The target is a glutaredoxin from Chloroflexota, or possibly one domain of it.

Target sequence: MNARKQRIGAEEAWQMLSQAKEVYVVNGRKIQHWQPDETNKEAILAKAIGRSGNLRAPTIKIGDSYIVGFNEALYEEMM

Starting nanobody, numbered sequentially along the chain: QVQLVESGGGLVQPGGSLRLSCAASRSIRGVAFVGWYRQAPGKERESVASHLIGVPPTYADSVKGRFTISRDNAKNTVYLQMNSLKPEDTAVYYCTTANFALREESWGQGTQVTVSS

Modelled complex:
């Protein structure tokens, strides 16, 4: 693990992700998308938190959106 | 960083249409995320439309059904089609792009849209 990367547990991750209007979570070639609120918190965290119990990397904030786990190499042909 | 220049703003009557363009200084083929934001006087900047490659575009509830984001990679341009404009759409509109591989986030300087009789 990169020493400069912060480990962020589920509760801290929710405090971050719930600030966004849109959360995208990438798993392989599948991308799921939510507008975070209390009703979908558990579903979001189930996908955004890795086996270590920490927020998956990379996590990128752009404008009002968070993107968790995006792997640009898997979508290279689309660009 | 890529430089972004918005155009196509102006004064339009309620119910009218405008098409905003966002010209990029370099190829946008490697750009995974494009977006349009707006800021009205005295208000916080808000997301209007966004598009992450691989998923359908997302829109603010206030513009859903009226606005459409698109891009033309061959022209290095991102667009926002705005139909059925309302006075509350009056704002400065900003384009943004993100290239995750290069860790670059770029914003334009904005274009004014005014919807008024």
């Amino acid at each position: 693990m990169n020493a400069r990367k912060q480990r962020i547990g589920a509760e801290e991750a929710w405090q971050m992700l719930s600030q966004a209007k849109e959360v995208y979570v990438v798993n392989g070639r599948k991308i799921q998308h939510w507008q975070p609120d209390e009703t979908n918190k558990e579903a979001i965290l189930a996908k955004a938190i890795g086996r270590s119990g920490n927020l998956r990397a990379p996590t990128i904030k752009i404008g009002d959106s968070y993107i968790v786990g995006f792997n640009e190499a898997l979508y290279e042909e689309m660009m | 960083q890529v430089q972004l220049v918005e155009s196509g703003g102006g004064l339009v009557q309620p119910g009218g249409s405008l098409r905003l363009s966002c010209a990029a200084s370099r190829s946008i083929r490697g750009v995974a995320f494009v977006g349009w934001y707006r800021q009205a006087p005295g208000k916080e900047r808000e997301s209007v439309a966004s598009h992450l490659i691989g998923v359908p575009p997302t829109y603010a509830d206030s513009v859903k059904g009226r606005f459409t984001i698109s891009r033309d990679n061959a022209k290095n341009t991102v667009y926002l089609q705005m139909n059925s404009l309302k006075p509350e759409d009056t704002a400065v509109y900003y384009c943004t792009t993100a290239n995750f591989a290069l860790r670059e986030e770029s914003w334009g300087q904005g274009t004014q849209v005014t919807v008024s009789s």

Every structure and outcome here is computed, and no measurement backs any statement about binding.

What does Ile53→Pro do in the nanobody's CDR2?

Result: The mutation is predicted to impair binding. Ile53 rests against the target's Phe70, Met78 and Met79, a hydrophobic patch well matched to an aliphatic side chain. With proline, the complex has no reliably modelled arrangement. Proline restricts the backbone and removes its amide hydrogen, so it may distort the loop. The starting design remains the reference, the best design so far.

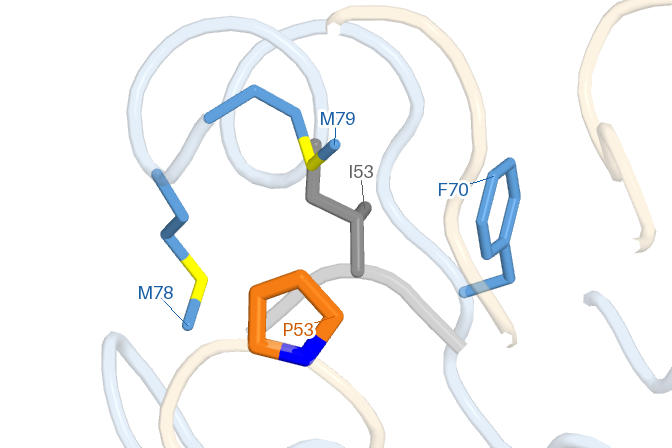
Ile53→Pro beside target Phe70, Met78 and Met79, with the old side chain in gray, the new one in orange and target residues in blue. Dashes in these pictures mark polar contacts in a single prediction; some don't hold up in repeat predictions, and the text doesn't count them.

How does the neighboring CDR2 position respond to Leu52→Asp?

Result: This variant underperforms in silico. Leu52 touches the target's Tyr24, Ile67 and Phe70, whereas the aspartate variant cannot be placed on the target with confidence. Burying a carboxylate among these largely nonpolar side chains would strip away its water with little in return, a likely cause of the loss.

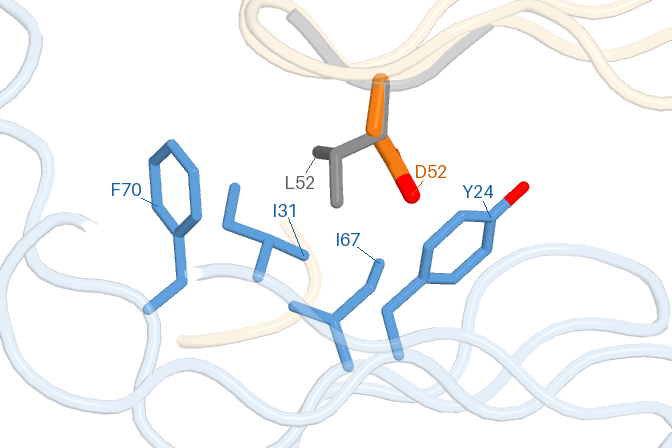
Leu52→Asp, laid onto the earlier design's pose, with target Tyr24, Ile31, Ile67 and Phe70.

What happens with Phe100→Asp in CDR3?

Result: The change is predicted to be damaging. The nanobody's Phe100 lies against the target's Ile60, Ile67 and Phe70, sharing part of that surface with Leu52. Aspartate leaves the binding mode uncertain, probably because a small, charged group cannot replace a broad ring on a greasy surface.

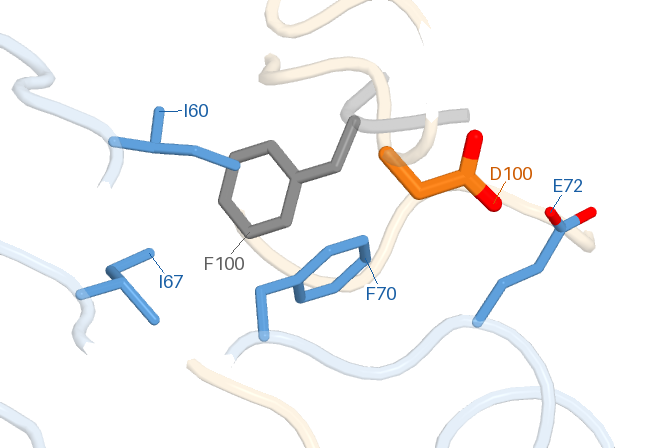
Phe100→Asp with target Ile60, Ile67, Phe70 and Glu72.

Does Phe33→Tyr in CDR1 make a difference?

Result: It is predicted to be tolerated, with no clear gain. Either ring contacts the target's Ile62. Elsewhere, the nanobody's Ala32 moves from target Phe70 to Tyr75, and its Ser50 gains a hydrogen bond to target Tyr24. Meanwhile, nanobody Ile53 loses Phe70, and the backbone of Ala101 loses its hydrogen bond to target Glu72. These shifts may roughly cancel, and the reference keeps Phe33.

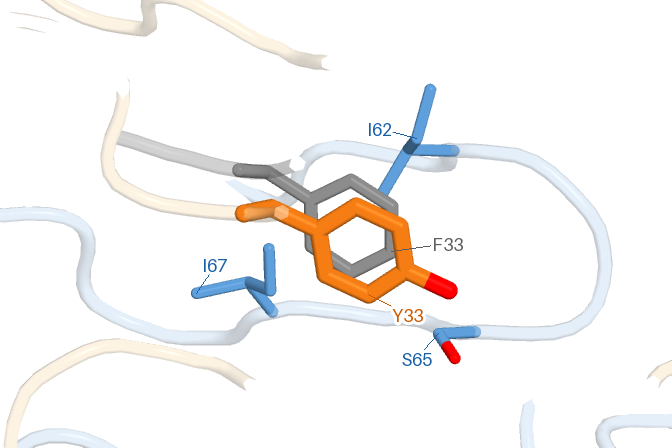
Phe33→Tyr with target Ile62, Ser65 and Ile67.

How does Leu52→Ile fare in CDR2?

Result: It is predicted to diminish binding. Leucine's contacts with the target's Tyr24, Ile67 and Phe70 give way to a complex that cannot be modelled dependably. Isoleucine has the same size and similar hydrophobicity but branches closer to the backbone, which suggests that shape matters here as well as nonpolar character.

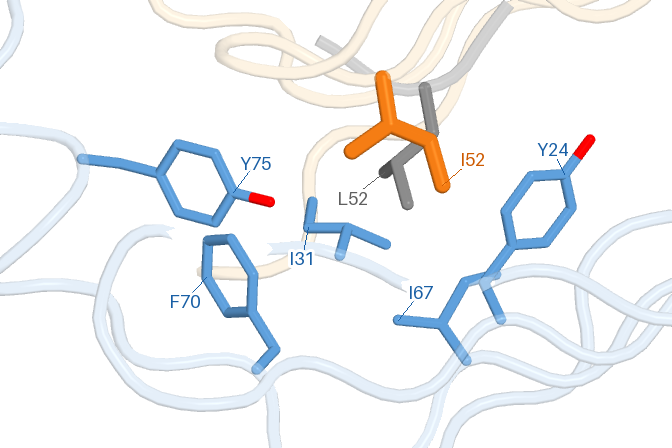
Leu52→Ile with target Tyr24, Ile31, Ile67, Phe70 and Tyr75.

What follows from Ile53→Gly in the same loop?

Result: The glycine variant underperforms the reference in silico, and no convincing bound arrangement emerges. Glycine has no side chain to cover the target's Phe70, Met78 and Met79 as isoleucine does. It also makes the backbone more flexible, and either effect could contribute.

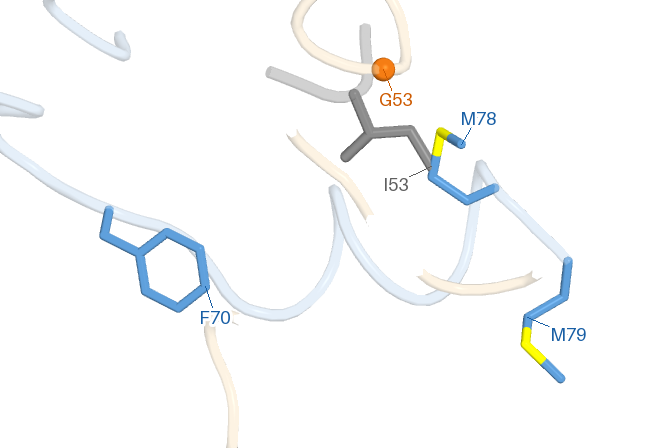
Ile53→Gly with target Phe70, Met78 and Met79.

What about Thr58→Asn, further along CDR2?

Result: Predicted binding is essentially unchanged. Thr58 touches the target's Glu22 and His33 and hydrogen-bonds to its Tyr24. Asparagine stays against His33 but bonds to Glu22 instead. This more polar part of the target seems to accept either small polar residue, with one hydrogen bond standing in for another. Thr58 stays in the reference.

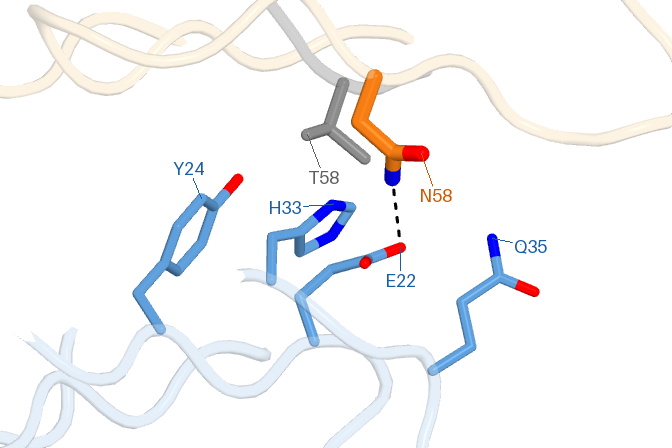
Thr58→Asn with target Glu22, Tyr24, His33 and Gln35.

What is the effect of Val55→Ala in CDR2?

Result: The mutation is predicted to improve binding. Valine contacts Tyr24 and Ile31 on the target's strands, while alanine reaches only Ile31. In CDR1, the nanobody's Arg29 gains a contact with target Met79. The smaller side chain may let the nanobody settle more comfortably, though the contacts do not establish this. Ala55 is carried forward in the new reference.

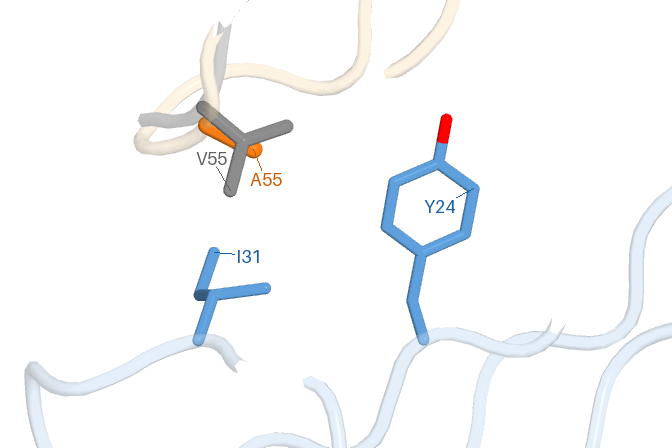
Val55→Ala with target Tyr24 and Ile31.

How does Thr97→Met, near the start of CDR3, compare?

Result: It outperforms the reference in silico. Neither threonine nor methionine makes a persistent contact with the target, so direct interactions do not explain the gain. The nanobody's Phe33 does pick up target Ser65, and methionine might act indirectly by changing how the loops are supported. The reference now carries both Ala55 and Met97.

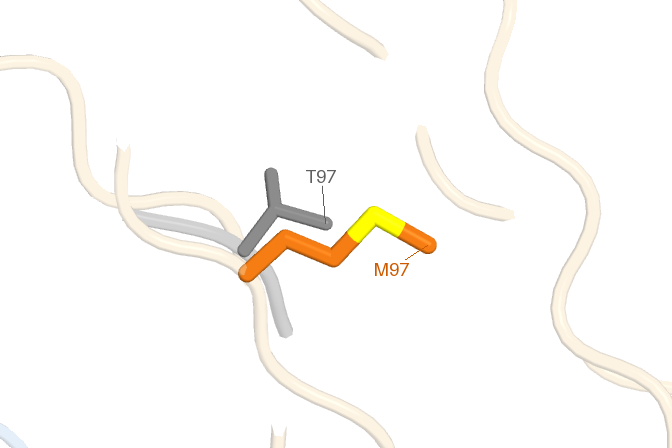
Thr97→Met, with no target residue near enough to be drawn.

What does Ala98→Leu do one position along?

Result: This mutation is predicted to impair binding. Ala98 only grazes the target's Met1 and Ile62, while leucine presses against Ile60 and Ile62. However, the nanobody's Ile53 loses target Phe70 and Met79, and its Phe100 gives up target Met1 while gaining Tyr75. The added bulk appears to buy local contact at the cost of the fit elsewhere, so alanine stays.

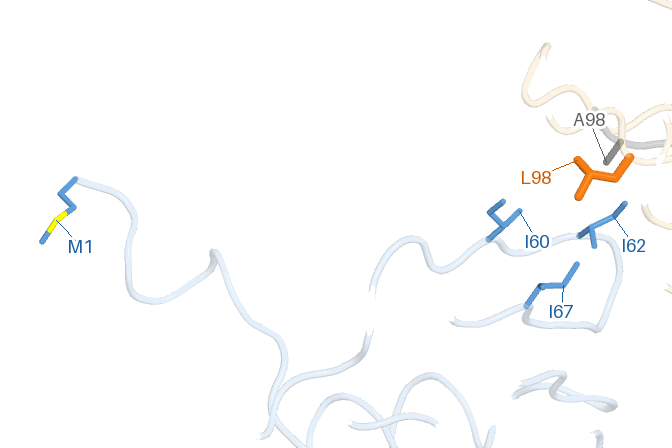
Ala98→Leu with target Met1, Ile60, Ile62 and Ile67.

Back in CDR2, what comes of Ile53→Leu?

Result: It is predicted to be severely damaging. Leucine keeps the target's Met78 but leaves Phe70 and Met79, turning instead to Tyr75, with which it also forms a backbone hydrogen bond. The nanobody's Ala32 and Leu52 likewise trade Phe70 for Tyr75. Its Phe33 loses target Ser65, and its Phe100 gains target Ile62. Moving the branch point outward seems to shift the nanobody away from Phe70, and the new contacts evidently do not compensate.

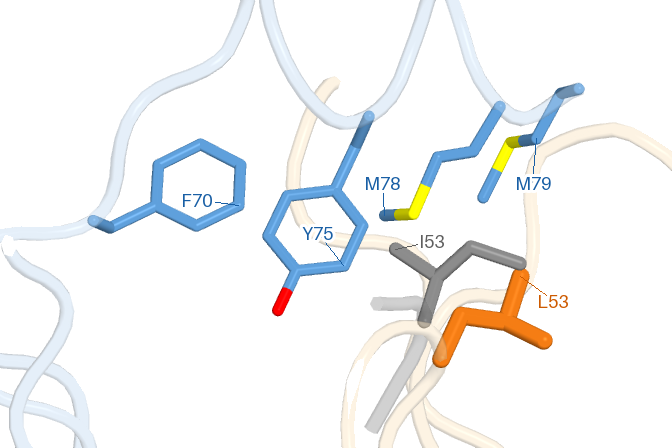
Ile53→Leu with target Phe70, Tyr75, Met78 and Met79.

How does the design respond to Leu52→Tyr?

Result: The variant underperforms by a wide margin in silico. In the current reference, Leu52 nestles among the target's Tyr24, Ile31, Ile67 and Phe70, but with tyrosine no trustworthy complex is obtained. A large, rigid ring with a hydroxyl is probably hard to accommodate there. Together with aspartate and isoleucine, this points to a site particular about both polarity and shape.

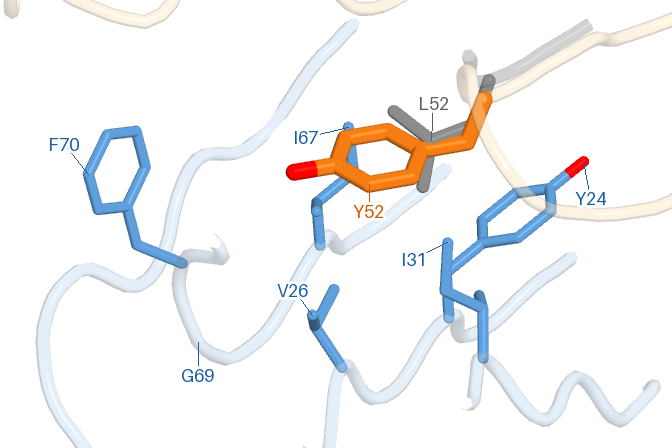
Leu52→Tyr with target Tyr24, Val26, Ile31, Ile67, Gly69 and Phe70.

Does Arg29→Asn in CDR1 change the picture?

Result: The swap is predicted to be neutral. Arginine's long side chain lies against the target's Met79, which the shorter asparagine only brushes. Neither that contact nor the positive charge seems to contribute much, so the contact is also unlikely to explain the earlier gain from Ala55. The reference retains Arg29.

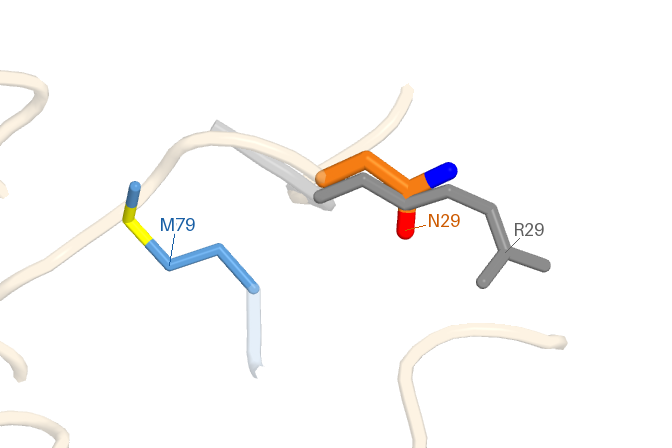
Arg29→Asn with target Met79.

What does Phe100→Ile mean for CDR3?

Result: It is predicted to diminish binding. In this reference, Phe100 spans the target's Met1, Ile60, Ile67, Phe70 and Glu72, of which isoleucine keeps only Ile67 and Phe70. The backbone of nanobody Ala101 loses its hydrogen bond to Glu72. The nanobody's Glu105 switches its hydrogen bond from the backbone of target Met1 to that of Gly63, and its Arg103 meets Ile60. Isoleucine is suitably hydrophobic but apparently covers too little surface to hold the loop in place.

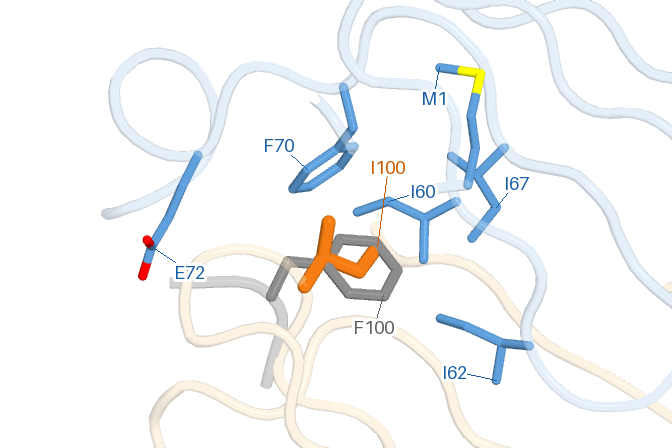
Phe100→Ile with target Met1, Ile60, Ile62, Ile67, Phe70 and Glu72.

Where does Ile53→Val in CDR2 lead?

Result: The mutation is predicted to be advantageous. Valine preserves the contacts with the target's Phe70, Met78 and Met79. The only new feature is that the nanobody's Arg103 comes close to the similarly charged target Lys5, which hardly explains a gain. Valine shares isoleucine's branching at the beta carbon, which proline, glycine and leucine lack, and it may fit the same patch with less crowding. Val53 joins Ala55 and Met97 in the reference.

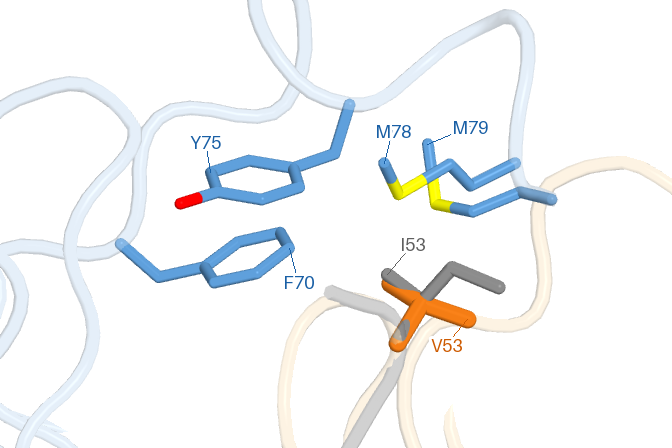
Ile53→Val with target Phe70, Tyr75, Met78 and Met79.

What happens with Arg103→Ile in CDR3?

Result: The variant underperforms in silico. The potentially repulsive pairing with the target's Lys5 disappears, and isoleucine finds no lasting partner. The nanobody's Phe100 and Glu105 both lose touch with target Met1, including the hydrogen bond from Glu105 to its backbone. Arginine may help CDR3 keep a shape that reaches the target's N-terminus, outweighing any repulsion, and it is retained.

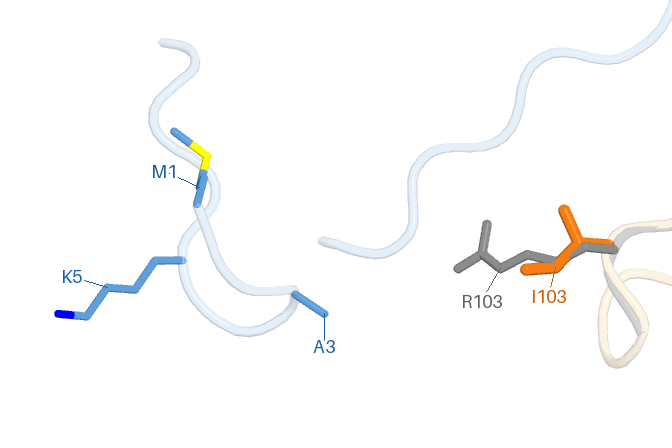
Arg103→Ile with target Met1, Ala3 and Lys5.

How does Phe100→Met compare in the same loop?

Result: It is predicted to impair binding sharply. Methionine keeps the target's Ile67 and Phe70 and adds Ile62, but gives up Met1, Ile60 and Glu72. The nanobody's Glu105 again leaves target Met1 for the backbone of Gly63, and its Arg103 moves away from target Lys5. A flexible chain seems a poor substitute for the broad, flat ring, even though both are hydrophobic.

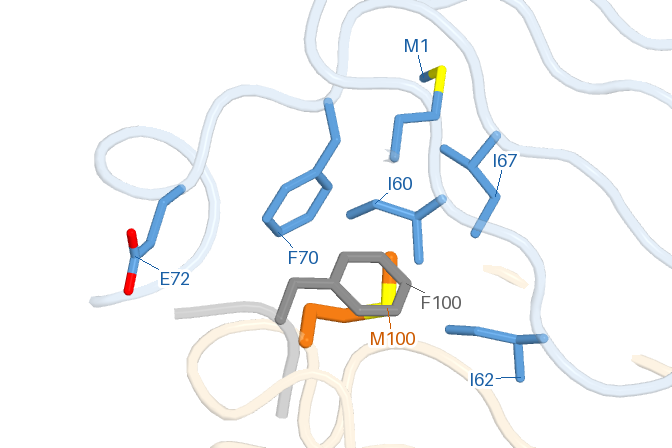
Phe100→Met with target Met1, Ile60, Ile62, Ile67, Phe70 and Glu72.

The best design overall combines Ile53→Val, Val55→Ala and Thr97→Met. It far outperforms the starting nanobody in silico, although confidence in its predicted interface is only moderate.

Final sequence: QVQLVESGGGLVQPGGSLRLSCAASRSIRGVAFVGWYRQAPGKERESVASHLVGAPPTYADSVKGRFTISRDNAKNTVYLQMNSLKPEDTAVYYCTMANFALREESWGQGTQVTVSS

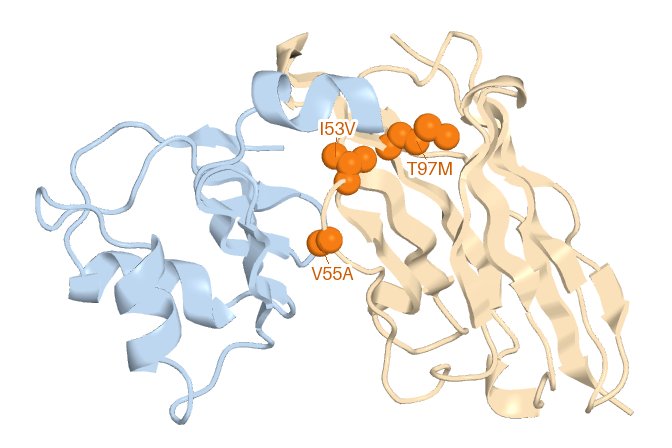
The final complex, with the target in pale blue, the nanobody in pale orange and the side chains that differ from the start as orange spheres.

Against this target, the predictions favor closely fitted hydrophobic side chains around its Phe70 and Ile67, with nanobody positions 52, 53 and 100 carrying the interface. Position 52 prefers leucine, set among target Tyr24, Ile31, Ile67 and Phe70. Position 53 prefers a beta-branched residue against target Phe70, Met78 and Met79, with valine ahead of isoleucine. Position 100 prefers phenylalanine, whose ring reaches further across the target than the isoleucine or methionine tried there.

Around that core, the predictions favor alanine at nanobody positions 55 and 98, arginine at 103 and, for reasons the contacts leave open, methionine at 97. There is more latitude at the other positions tested: phenylalanine or tyrosine at 33, threonine or asparagine at 58, and arginine or asparagine at 29. They disfavor aspartate in the hydrophobic core, proline or glycine at 53, extra bulk at 52 or 98, and exchanging leucine and isoleucine at 52 or 53 as if they were equivalent. Changes that draw the nanobody's CDR2 away from target Phe70, or its CDR3 away from target Met1, also tend to fare poorly in the predictions, even when they create new contacts elsewhere.